# A minibinder on the helical face of a Perkinsus BAG domain

The surface this binder covers is a helical face of a BAG domain-containing protein from Perkinsus, where exposed phenylalanines and small alanines lie among many charged side chains. The binder has 81 residues and meets this face mainly with its first and third helices.

Target sequence: MSALSQETCGALEELDRQLADIEAEVRQVEGELDSGCLTPERAQHVLAQVEARLDKLQFRGIDEIETGNLHSGKETAKYARKELVRRAEQLSQKIESIFRHLHAAA

Starting binder: SLDRFKEKLKALQIRLQQVIALAEESGYSEEELEELSQIQQGLSEIAEEVEQVPSDSEELDELFEQRAELKFKIQLFEQRQ

Structure prediction before any mutation:
């Protein structure tokens, strides 16, 4: 595997770990809301912080990965990047859904 | 690149314009209309600042956070409408 392909795969693996951490944090926030451990006002602040981290991961991380110039591992890298995009967008939708249900009585 | 952030920001500004139009048509209070005006100003300031800050700066992280907080305020109004 070329040096460029190794760098790209390493970057994708690091982004995968970061996205998984954000996904876990959203599950933690959802659980704390379900158990009554967070007020709606604190939950709104926490969710804003999480969405900002997700935005940074998307726009300064995932979107900056180039796969079109790879000689080896190109299709694997393209698939991995597309999957990260899909997971990030799905997580963004989940954050909006949590917020919507949090304030449904308002 | 920040192009997708800027497009996401523009989309949010359009969402807010629709919220404001309905609020004016529906006779929202002066306080509510002032709050919407302040949100609109906040988004405009983010749009201006994102053109000025270095792309790898901590100031950019603050802009992401500000956009997210304003988005949730807009969502509250959207849920009323």
């Amino acid at each position: 595997m070329s040096a460029l392909s190794q760098e790209t795969c390493g970057a994708l693996e690091e982004l995968d770990r970061q996205l998984a951490d954000i996904e876990a944090e959203v599950r933690q926030v959802e659980g704390e809301l379900d158990s009554g451990c967070l007020t709606p006002e604190r939950a709104q602040h926490v969710l804003a912080q999480v969405e900002a981290r997700l935005d940074k991961l998307q726009f300064r991380g995932i979107d900056e990965i180039e796969t079109g110039n790879l000689h080896s591992g190109k299709e694997t890298a393209k698939y991995a990047r597309k999957e990260l995009v899909r997971r990030a967008e799905q997580l963004s939708q989940k954050i909006e859904s949590i917020f919507r249900h949090l304030h449904a009585a308002a | 690149s920040l192009d997708r952030f800027k497009e996401k920001l523009k989309a949010l500004q359009i969402r807010l314009q629709q919220v404001i139009a309905l609020a004016e048509e529906s006779g929202y209070s002066e306080e509510e209309l002032e709050e919407l005006s302040q949100i609109q100003q906040g988004l405009s300031e983010i749009a201006e600042e994102v053109e000025q800050v270095p792309s790898d700066s901590e100031e950019l992280d603050e802009l992401f956070e500000q956009r997210a907080e304003l988005k949730f305020k807009i969502q509250l109004f959207e849920q009323r409408q």

All structures and outcomes here come from computation, and none from an experiment. Each mutant carries substitutions in the binder and is compared with the parent, the best design up to that point.

## Helix 3 and the middle of the site

Is R4N/F64Y worth making? Not for binding, as no change is expected. In helix 1, N4 hydrogen-bonds to target D63 in place of arginine's salt bridges to D63 and E89. In helix 3, Y64 still rests against target D55, K56 and R60 but leaves A52. The parent stays.

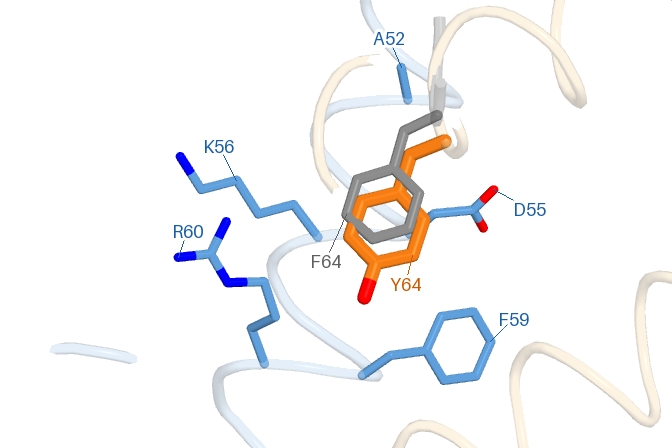
F64Y is shown near target D55, K56 and R60, with the old side chain gray, the new one orange and target residues blue. The close-ups each come from a single predicted structure, whose polar contacts are dashed; only those that persist from model to model count as bonds in the text.

Does F64M/Q79M raise binding? No, it is predicted to lower it, and the mutant is dropped. M64 gains target F59 but loses A52 and R60. Near the end of helix 3, M79 touches target R100 and H103, yet cannot make glutamine's hydrogen bond to the R100 backbone. Either loss could matter.

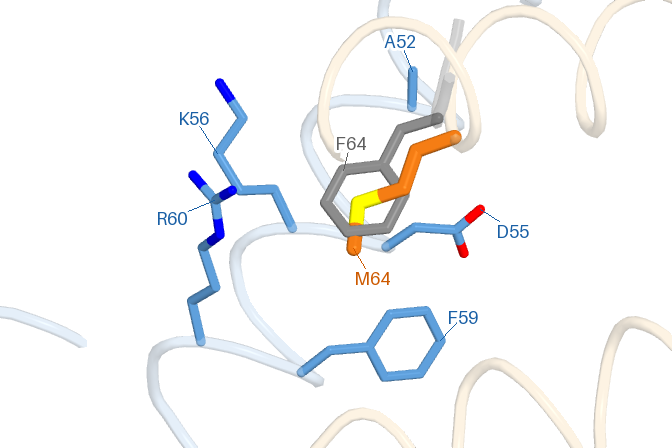
F64M is shown with target A52, D55, K56, F59 and R60.

Is A68S/R80K the better binder? Yes, it is predicted to be better, and it becomes the parent. S68 keeps alanine's contacts with target A48 and E51 and adds a hydrogen bond to E51, while position 80 has no lasting contact either way. A small hydroxyl beside an acid plausibly helps, even though the salt bridges from binder R4 to target E89 and binder R15 to target E96 disappear.

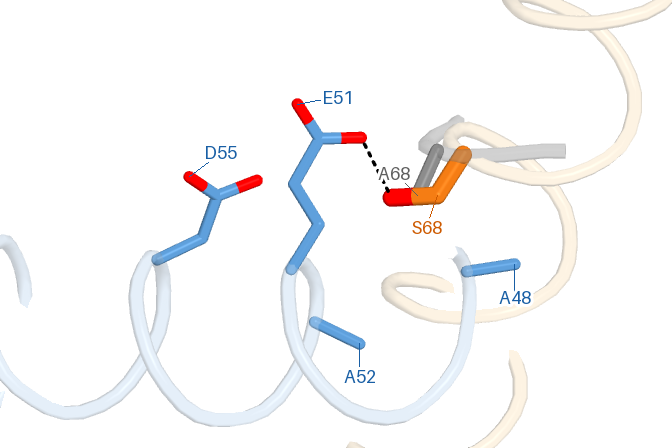
A68S is shown with target A48, E51, A52 and D55.

## The binder's N-terminus and its charged contacts

If R4L/L60R/D61E were made, would binding suffer? Yes, severely, according to the prediction, so the parent is kept. Binder R4 and D61 form salt bridges with target D63 and K56 in the parent, and the new arginine at 60 might be repelled by target R60. The mutant cannot be placed reliably on the target, however, so it has no contacts to test that idea.

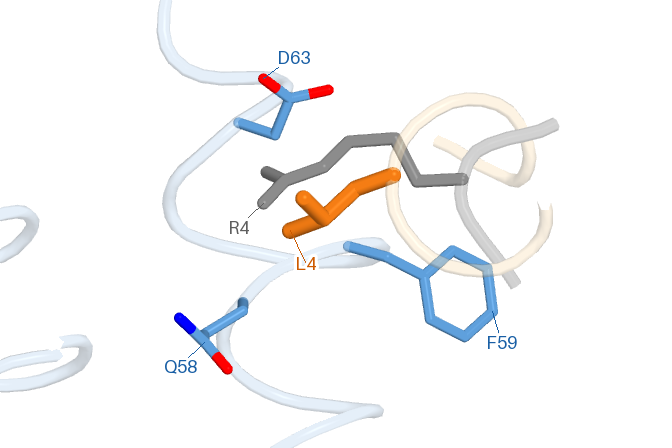
R4L is shown with target Q58, F59 and D63.

Would the binder bind better or worse after L2N/E69D/K71R? Much worse, the model suggests, and none of these is kept. The shorter D69 loses glutamate's hydrogen bond to target H45 and only grazes A48. R71 retains the salt bridge to target E51 but loses the one to E96, while N2 just brushes target R60. Preserving charge need not preserve a contact, since reach and shape also change.

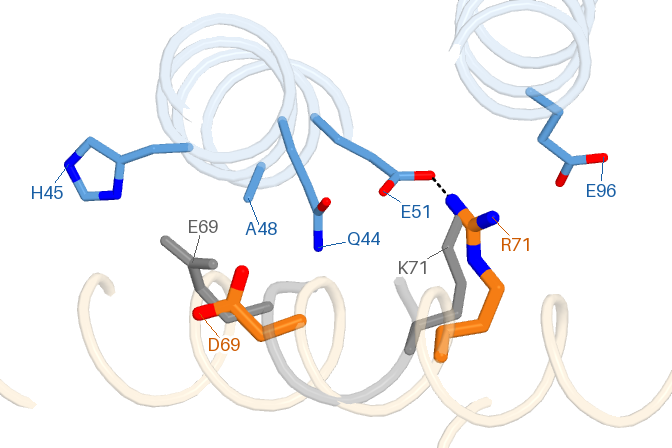
K71R and E69D are shown with target H45, A48, E51 and E96.

What happens to affinity with R4F/D56N? Predicted affinity falls sharply, and the parent stands. F4 lies against target Q58 and F59 without the salt bridge to D63, and binder F5 and K8 lose touch with F59. In the loop before helix 3, N56 trades a salt bridge to target R60 for a hydrogen bond. The new ring may displace its neighbours, though the substitutions are not tested apart.

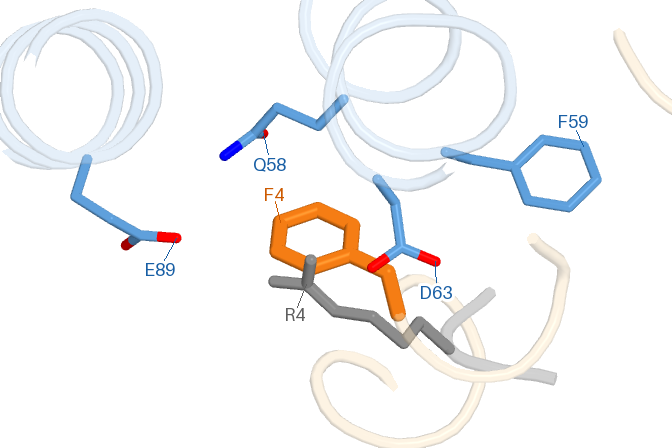
R4F is shown with target Q58, F59, D63 and E89.

## Around the target's F99 and F59

Is R67Y/Q75R/L76F worth making? Probably, as a gain in binding is predicted, and this mutant takes over as parent. The binder shifts on the target. Y67 gives up salt bridges to target E51 and D55 and settles against F59. R75 bridges target E51 and E96 while staying against F99, whereas F76 loses leucine's contacts with F99 and H103. Arginine seems well suited to 75, with a charged tip for the acids and a long stem for the ring, but the credit belongs to the set.

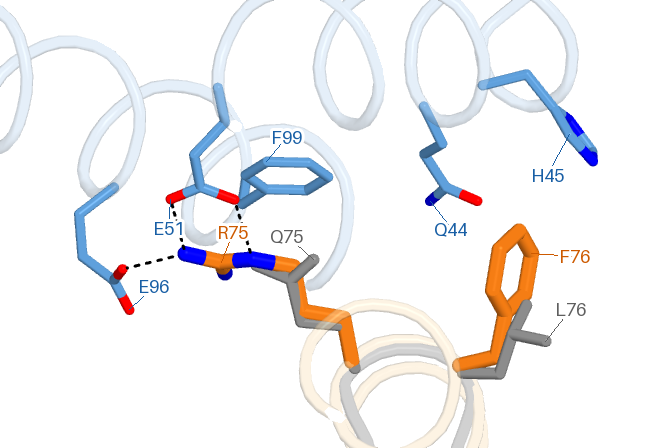
Q75R and L76F are shown with target E51, E96 and F99, the old binder laid onto the new pose.

Does R4H/D56K raise binding? No, predicted binding is flat, and the parent is unchanged. H4 hydrogen-bonds to target D63 and touches Q58 and F59, replacing the salt bridges to D63 and E89. K56 forfeits the bridge to target R60 but no longer holds a negative charge near target E64, so loss and relief may cancel.

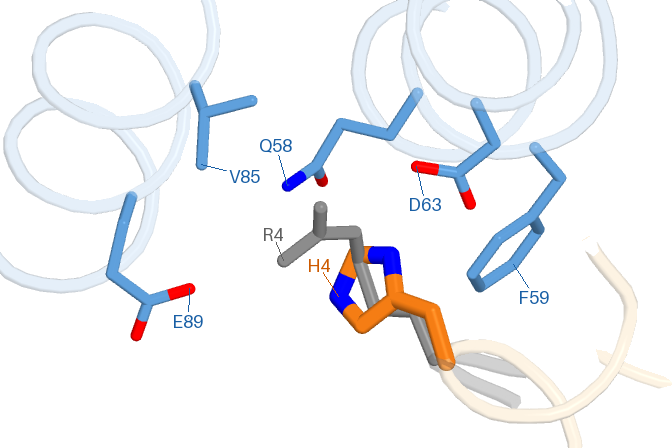
R4H is shown with target Q58, F59, D63 and E89.

Is Q52K/F64I the better binder? No, it is predicted to be comparable and is not adopted. Position 52, in helix 2, stays clear of the target. I64 keeps the contact with target F59 and adds R60, while binder Q79 loses its packing against target Q44. An aromatic ring appears dispensable at 64 in this pose.

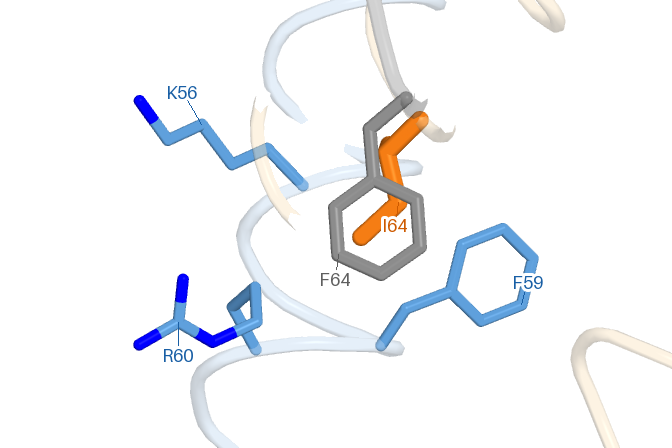
F64I is shown with target K56, F59 and R60.

## Along the face of helix 3

If D61G/S68G/Q79D were made, would binding suffer? Yes, a large loss is predicted, and the mutant is set aside. G61 loses the salt bridge to target R60, and G68 leaves target A52. D79 no longer hydrogen-bonds to target Q44 and hardly reaches H103. Contacts thin out along the helix, which the glycines may also destabilize.

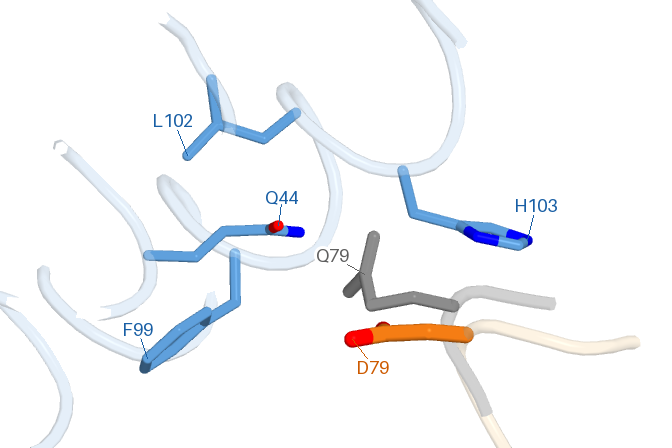
Q79D is shown with target Q44, F99 and H103.

Would the binder bind better or worse after S1H/F64Y/Y67H? Far worse in the prediction, so the parent remains. H1 loses the backbone hydrogen bond to target D63, and H67 leaves target F59 and only skims D55. Y64 touches target F59 and R60. Since tyrosine at 64 is tolerated in R4N/F64Y, the histidines are likelier causes, although that comparison involves an earlier pose.

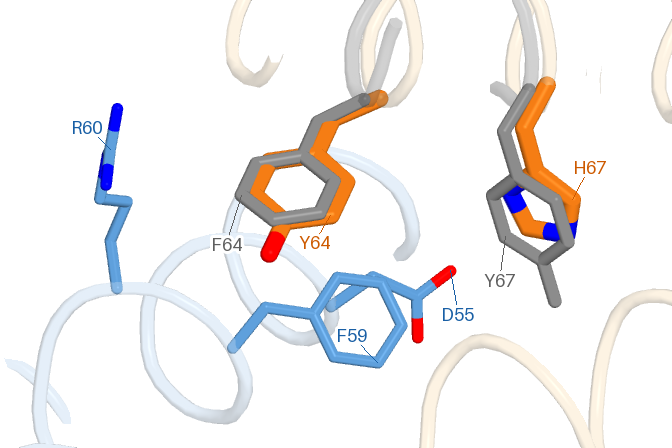
F64Y and Y67H are shown with target D55, F59 and R60.

What happens to affinity with F5I/R75L? Computed affinity drops steeply, and both are discarded. I5 scarcely reaches target F59, which phenylalanine lay against. L75 still touches target E96 and F99 but cannot form the salt bridges to E51 and E96. Binder R15 also ends up near the like-charged target R100. Hydrophobic contact alone may be too little at 75, though the lost ring at 5 could matter as much.

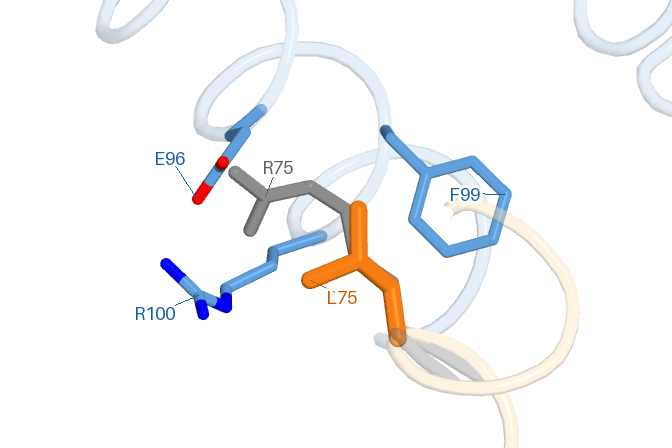
R75L is shown with target E96, F99 and R100, the old binder laid onto the new pose.

Is F64I/I74T worth making? Probably, since binding is predicted to improve, and this is the new parent. I64 touches target D55 and R60 as well as F59, and binder S68 gains a hydrogen bond to D55. Position 74 has no lasting target contact before or after. Because F64I brings no predicted gain alongside Q52K, its partner substitution seems to matter, in a way the contacts do not explain.

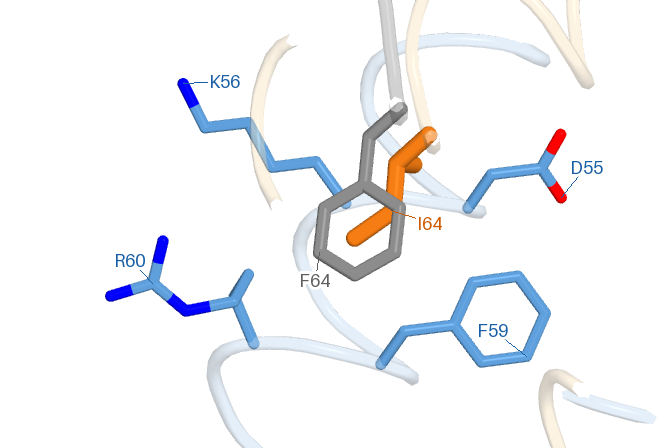
F64I is shown with target D55, K56, F59 and R60.

## The target's A52, D55 and R60

Does S1G/E34K/S68K raise binding? No, the prediction is far lower, and the parent is retained. K68 still touches target A52 but loses the hydrogen bond to D55 and forms no salt bridge in return. G1 makes backbone hydrogen bonds to target F59 and D63, and K34, in helix 2, is away from the interface. Lysine may be too long for position 68.

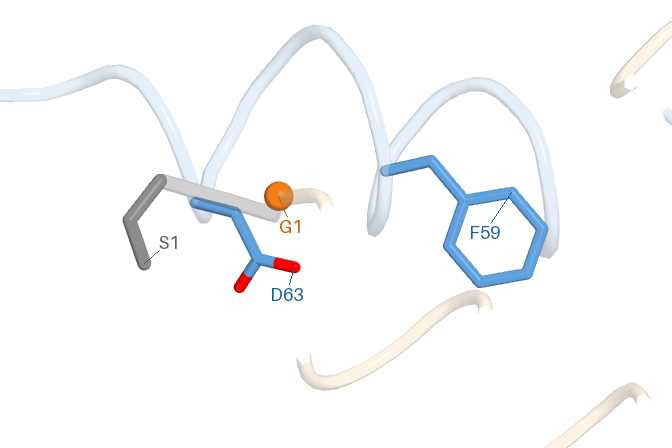
S1G is shown with target F59 and D63.

Is L60F/S68L the better binder? No, it is predicted to be worse and goes no further. Binder F60 leans on target R60 as leucine does. L68 touches target A52 and D55 but has no hydroxyl to offer D55, and binder D56 loses its salt bridge to R60. This again suggests that 68 suits a small polar residue.

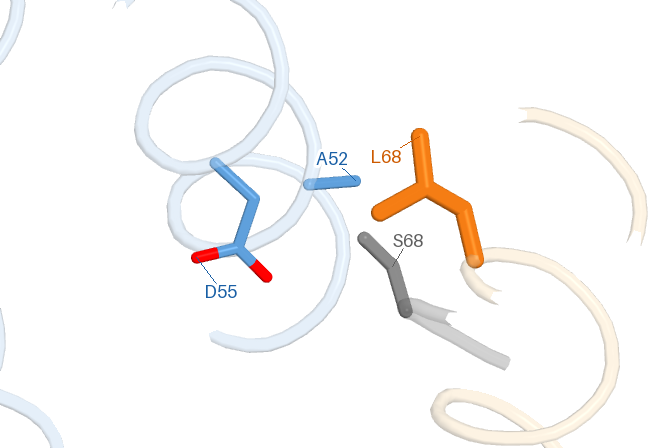
S68L is shown with target A52 and D55.

If D61H/Q79K/K80G were made, would binding suffer? Yes, it is expected to weaken, so the parent holds. H61 exchanges the salt bridge to target R60 for simple contact and a hydrogen bond to target E64. Binder D56 loses its bridge to R60 too, although binder E65 gains one. K79 loses the hydrogen bond to target H103, and position 80 is marginal either way. The new contacts apparently fail to repay the old.

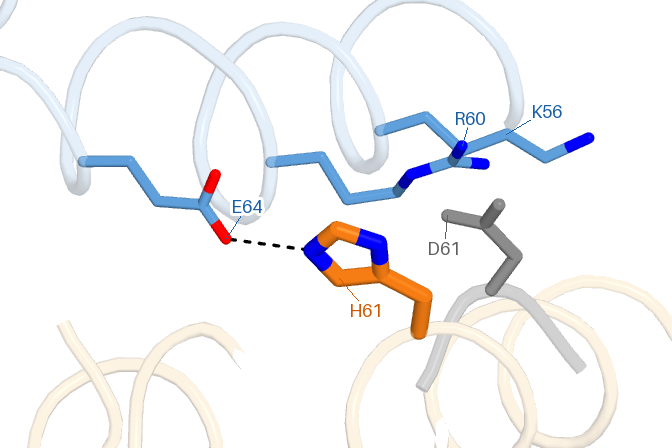
D61H is shown with target K56, R60 and E64.

## The rims at the target's H103 and D63

Would the binder bind better or worse after S1N/Q79N? Neither, as predicted binding is similar, and the parent stays. N1 loses the backbone hydrogen bond to target D63, which therefore looks dispensable. N79 touches and hydrogen-bonds to target H103, so the shorter amide seems an adequate stand-in for glutamine.

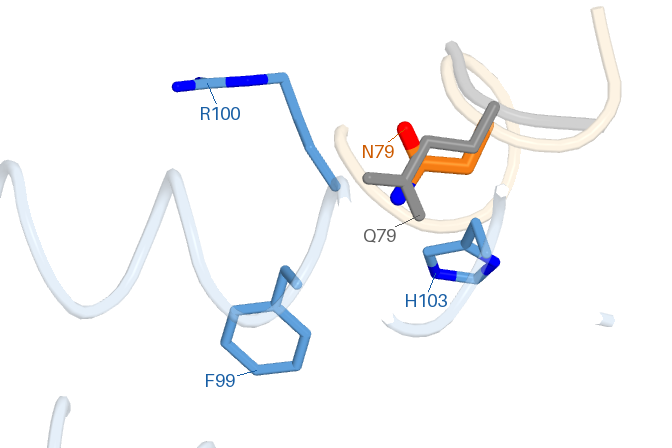
Q79N is shown with target F99, R100 and H103.

What happens to affinity with R4I/Y67F? Modelled affinity holds steady, and the mutant is not taken forward. I4 gives up the salt bridges to target D63 and E89, but also removes a positive charge near target R81. It nestles against target F59 and I62, with a backbone hydrogen bond to D63. F67 keeps tyrosine's contacts with target D55 and F59, suggesting that the ring matters more than the hydroxyl.

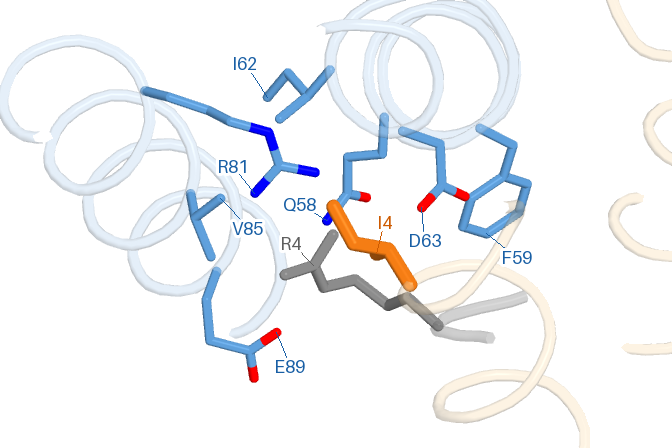
R4I is shown with target F59, I62, D63, R81 and E89.

## What this target wants

The best design combines A68S/R80K, R67Y/Q75R/L76F and F64I/I74T. It is predicted to bind far better than the starting binder, and its interface is modelled with confidence.

Final binder: SLDRFKEKLKALQIRLQQVIALAEESGYSEEELEELSQIQQGLSEIAEEVEQVPSDSEELDELIEQYSELKFKTRFFEQKQ

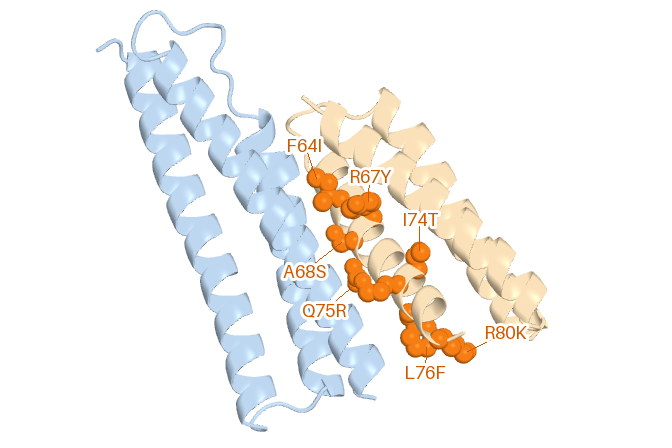
The final complex is shown with the target pale blue, the binder pale orange and the side chains that differ from the start as orange spheres.

These preferences are inferred from mutants with several substitutions each. The predictions favor hydrophobic cover for target F59, from binder F5, I64 and a tyrosine or phenylalanine at 67. They favor serine at 68, small enough to sit by target A52 while hydrogen-bonding to D55. Further along, binder F72 lies against target A48 and F99, though it is never varied, and a neutral amide at 79 suits target H103.

They also favor matched charges: binder K71 and R75 against the target's acidic E51, D55 and E96, and binder D61 against target R60. Position 4 is more forgiving, with asparagine, histidine and isoleucine each replacing arginine in mutants of similar predicted binding.

The changes to avoid, on the same predictions, are glycine or long side chains at 68, replacing the aspartate at 61, leucine at 75, histidine at 67, and loss of the ring at 5 or the amide at 79. Leucine and phenylalanine at 4 also appear only in mutants predicted to bind much worse.